# Side-chain replacements in a minibinder against a bacterial HTH AsnC-type domain-containing protein

Target: MKNFTPDAFDYAILDAVQADNKVPLRELAERVNLSTAAVQRRIRRLEDEGVITRNIAVIEPHRVGLPITIAVEVTMERTHIDELDAMRALLTAAPEVQQCYYVTGEADFVLIVLVETMEQYEALARRLFYDNRNVKTFKSMVTLDRVKVGLSVDLSERIPKSGNRFWAPNARPD

Starting minibinder: MTEAEEYADYIERRLKEKLGDQVRVEQYTEGGYIYIDLIFPKSGRVLHVLRADIDNFDPAKAYYSEKR

In silico complex, binder last:
């Protein structure tokens, strides 16, 4: 994505829509002091340039029958590139794996897994880890609380500190 | 009670609250360590989730890796 850099209006729009993608266009336009047409054009450009990659709903897992979150650290037996690529593909395809990170340190992968029951987790661990000859060890960390979970990014350093209202996007009061 | 024992009791309580009867949560002491296991009732498979050194307790090191 060469030569595209979001401007202050773009960052204010991004900050608002990441908090609530259903904010009415007219309300957003008033907040950033632009016409609705200008805001819509900027959103389309942000999507076209790949700054906004997806528009998704954020679902609370326990409200949809997925009350168990497990963090997993996976250590591979082998370090050959083909075996790591195979594991990446396997983890990417597993719907129970919400997040997967290839990391530095003692573990090779860090996962966030969402399941309905511990029986479901046992079946998943058998399929991904126990029955996988390339997995050396794994460590399961059953979460006690989802203290802070989200996909938001901090844009505060990208939004100028002026007295103008459109330069100070909304902060959650609670 | 030692710090390790207090920590393990807390973790055991929180696990039982979260998981209920889906697994059996067992705490035991062996070789200077406190362990917590989750036992799957149908398969009998054991998931080792805590290993705490009683004499050199460090909560950051109270994790346990599974063996194949």
């Amino acid at each position: 994505m060469k030569n595209f850099t979001p401007d202050a209006f773009d960052y204010a729009i991004l900050d608002a829509v990441q908090a609530d993608n259903k904010v009415p266009l007219r309300e957003l336009a008033e907040r950033v002091n632009l016409s609705t047409a200008a805001v819509q054009r900027r959103i389309r450009r942000l999507e076209d340039e790949g700054v906004i990659t997806r528009n998704i709903a954020v679902i609370e897992p326990h409200r949809v029958g997925l009350p168990i979150t497990i963090a997993v650290e996976v250590t591979m037996e082998r370090t050959h590139i083909d075996e790591l690529d195979a594991m990446r593909a396997l983890l990417t395809a597993a719907p129970e794996v919400q997040q997967c990170y290839y990391v530095t340190g003692e573990a090779d992968f860090v996962l966030i897994v969402l399941v309905e029951t511990m029986e479901q987790y046992e079946a998943l661990a058998r399929r991904l880890f126990y029955d996988n000859r390339n997995v050396k060890t794994f460590k399961s960390m059953v979460t006690l609380d989802r203290v802070k979970v989200g996909l938001s990014v901090d844009l505060s350093e990208r939004i100028p500190k002026s007295g103008n209202r459109f330069w100070a996007p909304n902060a959650r009061p609670d | 009670m030692t710090e390790a024992e207090e920590y393990a009791d807390y973790i055991e309580r929180r696990l039982k609250e979260k998981l209920g009867d889906q697994v059996r949560v067992e705490q035991y002491t062996e070789g200077g360590y406190i362990y917590i296991d989750l036992i799957f009732p149908k398969s009998g498979r054991v998931l080792h989730v805590l290993r705490a050194d009683i004499d050199n307790f460090d909560p950051a090191k109270a994790y346990y890796s599974e063996k194949r």

All structures and binding outcomes here are predictions from modelled interfaces, not measurements.

## Lys67 to Arg, Arg68 to Val

The starting binder was the first template. Its Lys67 grazed target Tyr130, while its Arg68 hydrogen-bonded to the backbone of target Tyr130, Asn132 and Arg133.

This design was predicted to bind better and became the template. Arg67 made only light contacts. Val68 nestled against target Phe129, Tyr130, Val135 and Phe138 and formed a backbone hydrogen bond with target Lys136. Covering that hydrophobic patch probably helped, although neither replacement was tested alone.

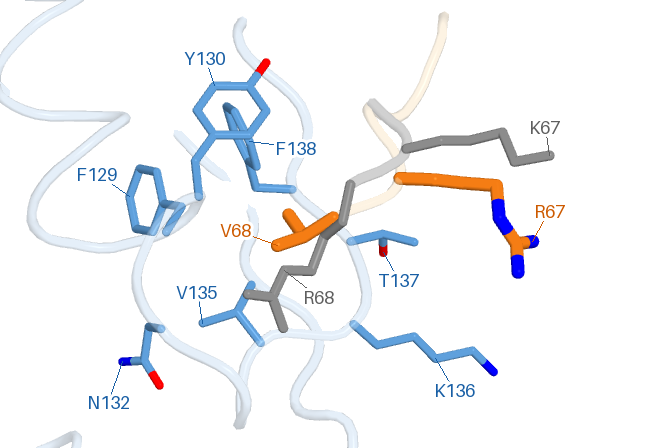
Arg68 to Val and Lys67 to Arg (old side chains gray, new orange), with target Phe129, Tyr130, Val135 and Phe138 in blue. Each close-up shows one of several predicted models, with close polar atoms joined by dashes; a bond that most other predictions lack is treated as absent in the text.

## Ile11 to Val, Leu19 to Tyr, Phe40 to Leu, Arg67 to Tyr

Binder Leu19 lay against target Ile68, Met118 and Val142, and binder Phe40 against target Met118 and Glu122. The binder's Ile11 and Arg67 were peripheral.

Predicted binding fell far below the template's, and no reliable pose emerged. A bulkier residue 19 and a smaller residue 40 may have spoiled the fit around target Met118.

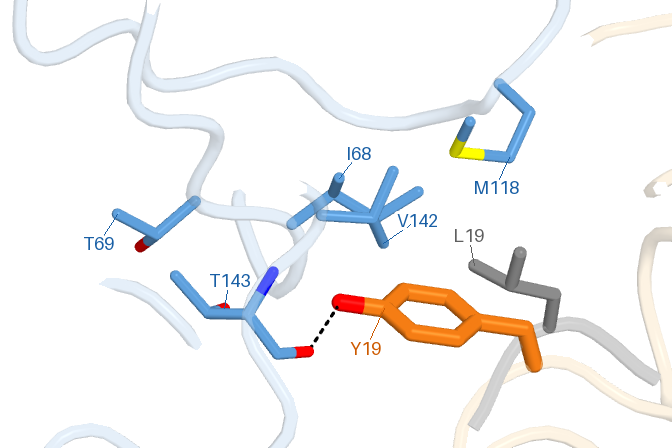
Leu19 to Tyr, with target Ile68, Met118 and Val142.

## Leu47 to Ile, Val68 to Met

Binder Leu47 touched target Tyr121 and Ser140, and binder Val68 occupied the aromatic patch.

The modelled hold was neither tighter nor looser, so the template stayed. Ile47 kept the same partners, whereas Met68 retained only target Tyr130. The contacts did not explain why that loss went unpunished.

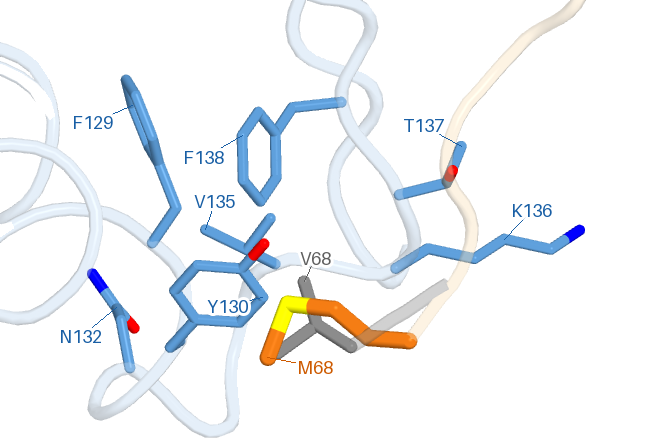
Val68 to Met, with target Phe129, Tyr130, Val135 and Phe138.

## Leu38 to Lys, Ser43 to Ala

Binder Leu38 brushed target Met118 and Val142, and binder Ser43 hydrogen-bonded to target Glu122.

The pair was predicted to lower affinity sharply, and the complex could not be modelled with confidence. Lysine brought a charge toward a nonpolar surface and alanine lacked the bonding hydroxyl, so either could have been responsible.

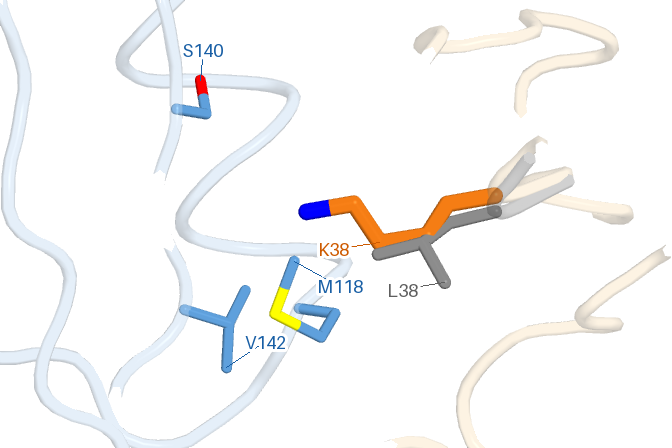
Leu38 to Lys, with target Met118, Ser140 and Val142.

## Arg45 to Asn, Tyr64 to Ala

Binder Arg45 touched target Tyr130 and formed a salt bridge with target Glu122, but also sat near the target's positive Arg126. Binder Tyr64 skimmed target Lys139.

The resulting interface was computed to bind better, making this the new template. Asn45 hydrogen-bonded to target Glu122, and Ala64 remained marginal. Relief of charge repulsion may have outweighed the lost salt bridge, though the alanine could also have contributed.

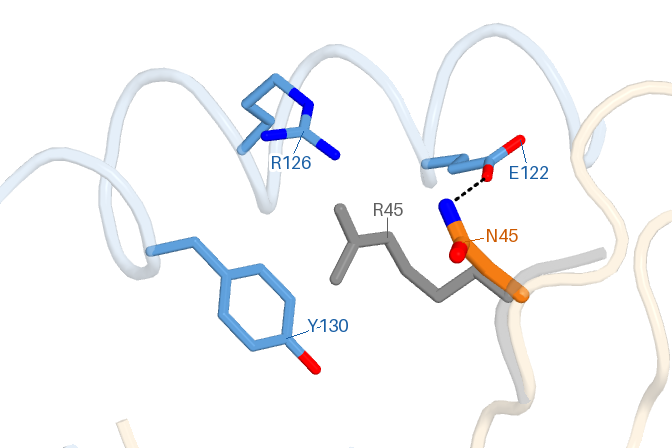
Arg45 to Asn, with target Glu122, Arg126 and Tyr130.

## Leu15 to Met, Gln22 to Phe, Ser65 to Met, Glu66 to Trp

Binder Leu15 rested on target Val142 and Leu144, and binder Gln22 hydrogen-bonded to the backbone of target Met118. On the binder's last strand, Ser65 made slight contact, while Glu66 paired backbones with target Phe138 and hydrogen-bonded to target Tyr130.

Expected binding dropped steeply, with no dependable pose. Losing polar side chains at binder positions 22 and 66 was one plausible cause.

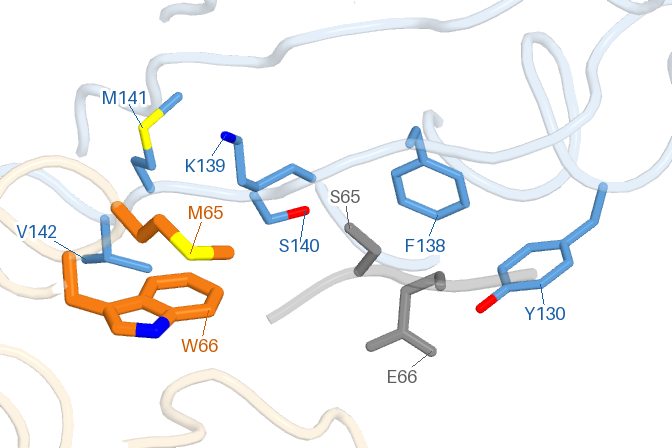
Glu66 to Trp and Ser65 to Met, laid onto the template's pose, with target Tyr130, Phe138 and Lys139.

## Arg14 to Lys, Phe40 to Val, Asn45 to Ala, Glu66 to Leu

Binder Arg14 formed a salt bridge with target Asp145 and a hydrogen bond to the backbone of target Leu144. The binder's Phe40 covered target Met118, while its Asn45 and Glu66 bonded to target Glu122 and Tyr130, respectively.

The predicted hold was far looser, and the binder's placement was uncertain. Smaller or nonpolar side chains probably weakened several anchors at once.

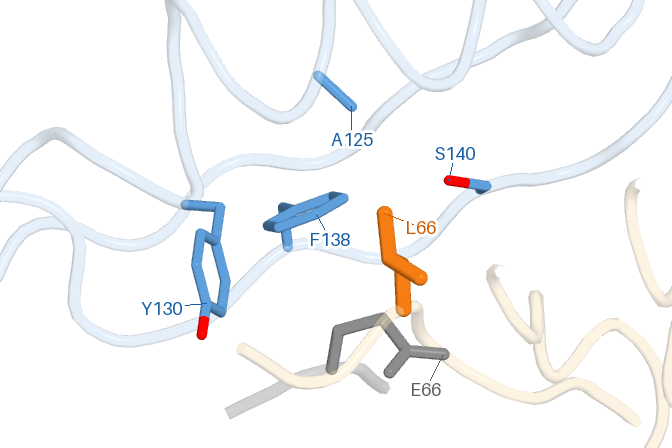
Glu66 to Leu, with target Ala125, Tyr130 and Phe138.

## Leu15 to Tyr, Asn45 to Leu, Tyr63 to Trp, Glu66 to Phe

Binder Leu15 met target Val142 and Leu144, and binder Tyr63 leaned on target Lys139. Binder Asn45 and Glu66 supplied side-chain hydrogen bonds.

This design was predicted to be strongly affinity-lowering and yielded no trustworthy complex. Leucine and phenylalanine could not make those bonds, and the larger rings may have crowded the interface.

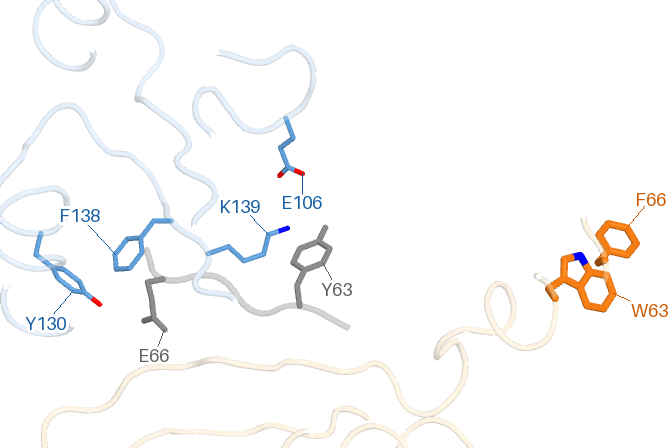
Glu66 to Phe and Tyr63 to Trp, laid onto the template's pose, with target Glu106, Tyr130, Phe138 and Lys139.

## Leu15 to Trp, Phe40 to Asp, Glu66 to Lys, Arg67 to Phe

The binder's Leu15 and Phe40 made hydrophobic contacts, its Glu66 bonded to target Tyr130, and its Arg67 lay along target Thr137.

The variant was modelled as binding much worse, without a convincing pose. Among several suspects, Asp40 would have put a negative charge beside target Met118 and the acidic Glu122.

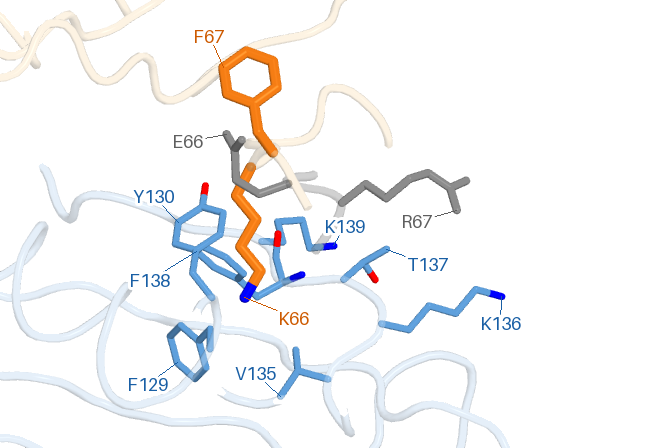
Glu66 to Lys and Arg67 to Phe, laid onto the template's pose, with target Tyr130, Thr137 and Phe138.

## Asn45 to Phe, Leu47 to Ile

Binder Asn45 bonded to target Glu122, and binder Leu47 contacted target Tyr121 and Ser140.

Computed binding went down relative to the template. Phe45 spread across target Glu122, Arg126 and Tyr130, while Ile47 lost target Ser140. In this setting, the added surface apparently did not repay the lost interactions.

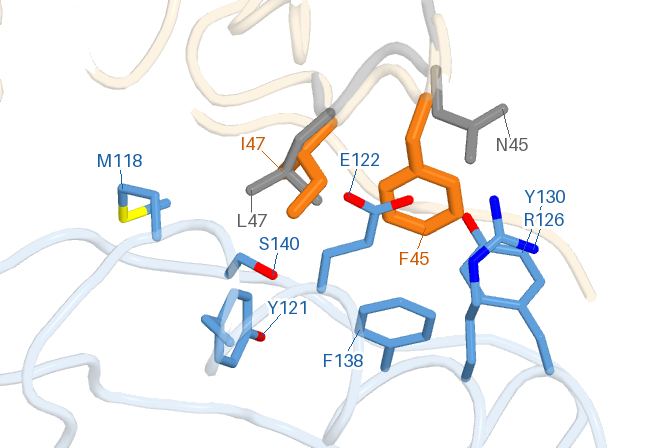
Asn45 to Phe and Leu47 to Ile, with target Tyr121, Glu122, Arg126, Tyr130 and Ser140.

## Leu15 to Phe, Leu19 to Asn, Glu66 to Asp, Val68 to Ala

The binder's two helix leucines covered target Ile68, Met118, Val142 and Leu144. Its Glu66 and Val68 both touched target Tyr130 and Phe138.

The modelled grip loosened. Phe15 traded target Leu144 for Met118, and Asn19 scarcely reached the target. Asp66 and Ala68 kept their backbone bonds, but both lost target Tyr130. Thinner contact at both ends of the site probably cost more than a new contact between binder Ser65 and target Lys139 returned.

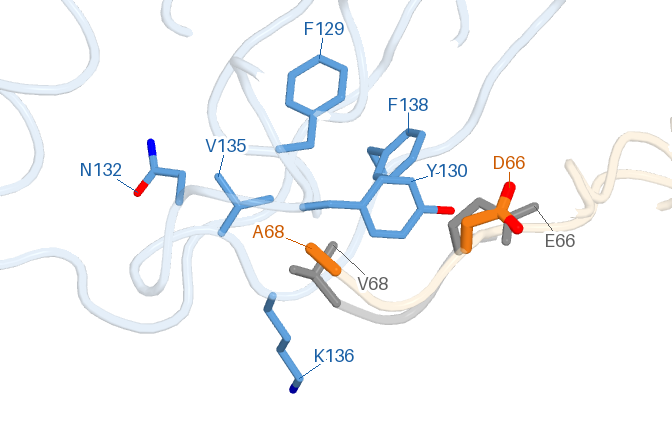
Val68 to Ala and Glu66 to Asp, with target Phe129, Tyr130, Val135 and Phe138.

## Leu19 to Asp, Asn45 to Gln

Binder Leu19 sat against target Ile68 and Met118, and binder Asn45 bonded to target Glu122.

These replacements were expected to reduce affinity greatly, and no credible pose was found. Glutamine preserved the amide chemistry, so the likelier cause was aspartate, whose charge would be costly to bury against nonpolar residues.

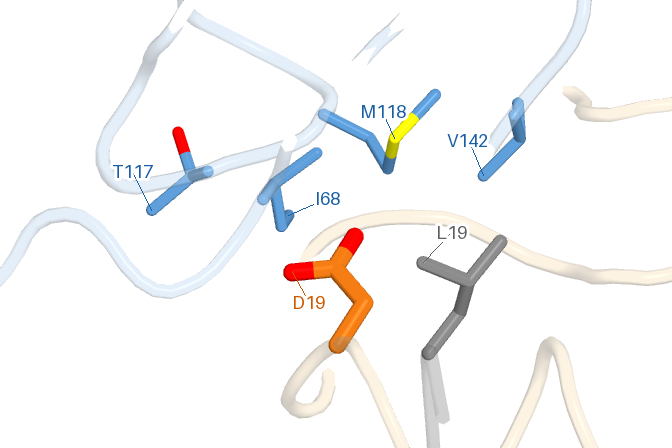
Leu19 to Asp, with target Ile68, Met118 and Val142.

## Gln22 to Arg, Asn45 to Tyr

Binder Gln22 touched target Thr117 and Met118 and bonded to the latter's backbone. Binder Asn45 bonded to target Glu122.

The design was predicted to bind far worse. Tyr45 touched target Glu122 and hydrogen-bonded to target Tyr130. Arg22 left target Met118 and formed a salt bridge with target Glu119, while binder Lys42 lost its own bridge to that residue. The arginine thus seemed to give up a backbone bond for no net gain in charge pairing.

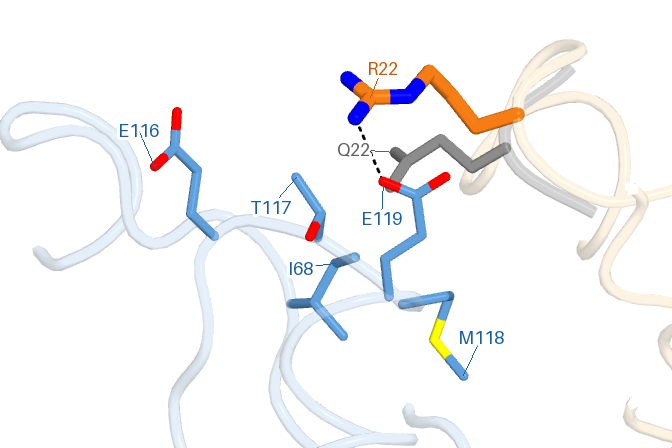
Gln22 to Arg, with target Thr117, Met118 and Glu119.

## Ile11 to Phe, Leu38 to Thr

Binder Ile11 just reached target Leu144, and binder Leu38 lightly touched target Met118 and Val142.

Predicted binding declined. Phe11 made fuller contact with target Leu144, but Thr38 had no stable contact with the target. Leu38 may have mattered more than its light touch suggested, perhaps by supporting neighbouring binder side chains.

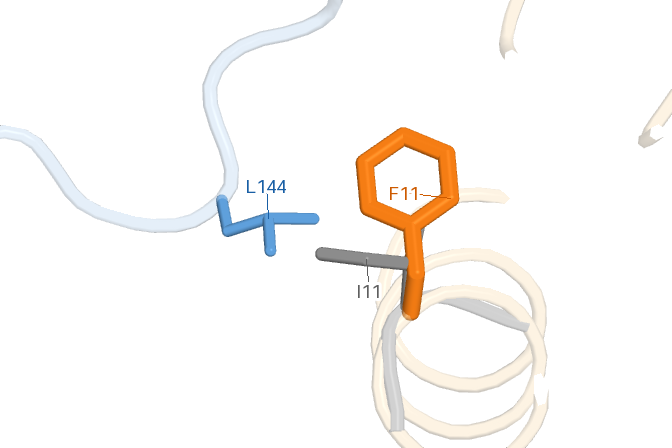
Ile11 to Phe, with target Leu144.

## Val49 to Leu, Tyr63 to Arg

Binder Val49 grazed target Ser140, and binder Tyr63 rested on target Lys139.

The computed hold was looser. Leu49 gained contact with target Ser140 and Val142. Arg63 shifted to target Met141, and binder Ser65 met target Lys139 instead. An aromatic ring may have suited that lysine better than another positive charge did.

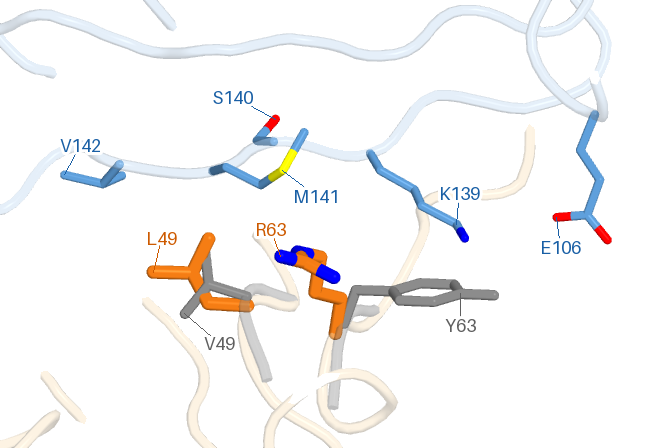
Tyr63 to Arg and Val49 to Leu, with target Lys139, Ser140, Met141 and Val142.

## Glu66 to Tyr, Val68 to Arg

Binder Glu66 hydrogen-bonded to target Tyr130, and binder Val68 filled the adjacent patch while pairing backbones with target Lys136.

The modelled effect was a large loss of affinity. Tyr66 kept the backbone bond to target Phe138 but lost the bond to Tyr130. Arg68 bonded to the target's backbone around Phe129 to Val135, abandoning both the hydrophobic contacts and the pairing with Lys136. As in the starting binder, arginine appeared a poor match here.

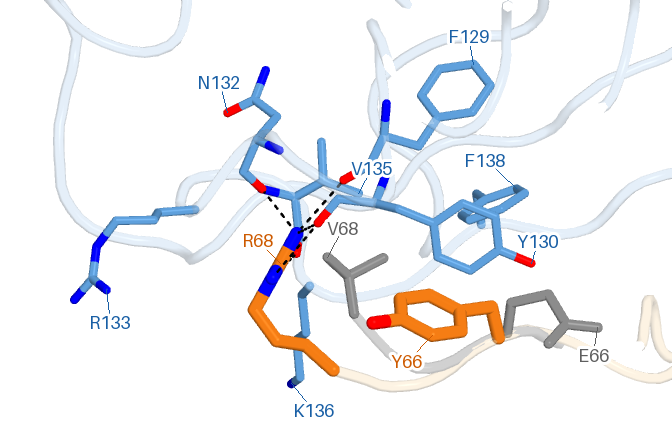
Val68 to Arg and Glu66 to Tyr, with target Phe129, Tyr130, Val135, Lys136 and Phe138.

## Asn45 to Phe, Leu47 to Ile, Tyr63 to Phe, Glu66 to Asn

The binder's Asn45 and Glu66 bonded to target Glu122 and Tyr130, respectively. Its Leu47 touched target Tyr121 and Ser140, and its Tyr63 touched target Lys139.

This design was predicted to bind far better and became the template. Phe45 lay across target Glu122, Ala125, Arg126 and Tyr130, and Ile47 met target Tyr121 and Phe138. Phe63 stayed on target Lys139, while Asn66 preserved the glutamate's hydrogen bonds without its charge.

The replacements at 45 and 47 had fared worse on their own, so adding those at 63 and 66, one or both, made the difference. A shorter, neutral residue 66 may have let the Phe45 ring settle against the target's helix.

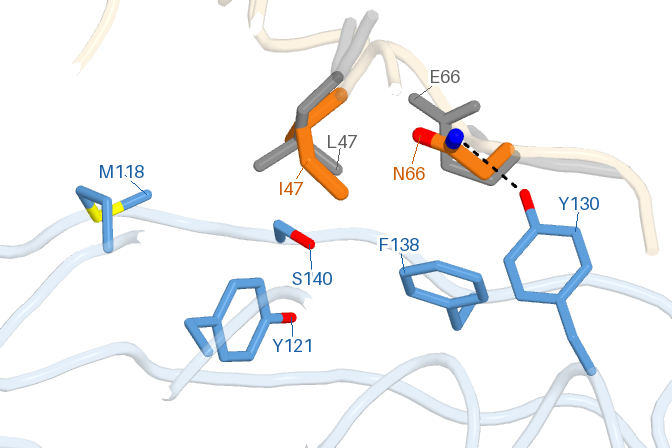
Glu66 to Asn and Leu47 to Ile, with target Tyr121, Tyr130, Phe138 and Ser140.

## The best design and the target's preferences

That design was the best overall, with a confidently modelled interface and far better predicted binding than the start. It carried Phe45, Ile47, Phe63, Ala64, Asn66, Arg67 and Val68.

Final sequence: MTEAEEYADYIERRLKEKLGDQVRVEQYTEGGYIYIDLIFPKSGFVIHVLRADIDNFDPAKAFASNRV

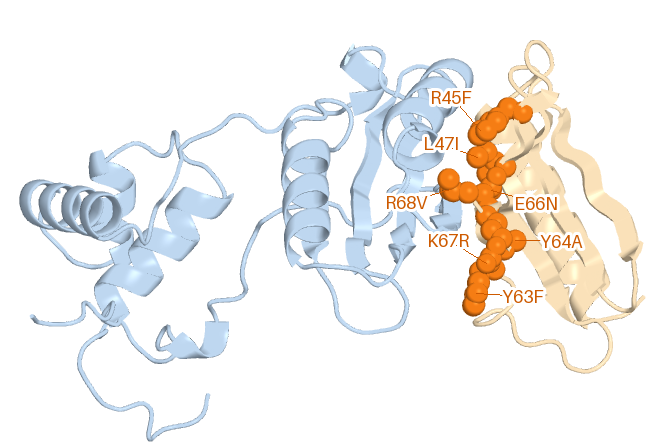
The final complex, with the target pale blue, the binder pale orange and the changed side chains as orange spheres.

Because replacements always came in groups, preferences at single positions remained inferences. Against target Ile68, Met118, Val142 and Leu144, the predictions favored leucines at binder positions 15, 19 and 38 and phenylalanine at 40. Around that core they favored keeping the binder's polar anchors: Arg14 to target Asp145, Gln22 to the Met118 backbone, Lys42 to Glu119 and Ser43 to Glu122.

Near target Tyr130 and Phe138, they favored backbone pairing through binder positions 66 and 68, with a small, neutral hydrogen-bonding side chain at 66 and a nonpolar one, valine or methionine, at 68. Binder position 47 accepted leucine or isoleucine, and position 63 suited phenylalanine or tyrosine against target Lys139. Phenylalanine at 45 was favored only in the design that also had Phe63 and Asn66.

The predictions disfavored designs with charges at binder positions 19, 38 or 40, aromatic rings at 15 or 66, or arginine at 22, 45, 63 or 68.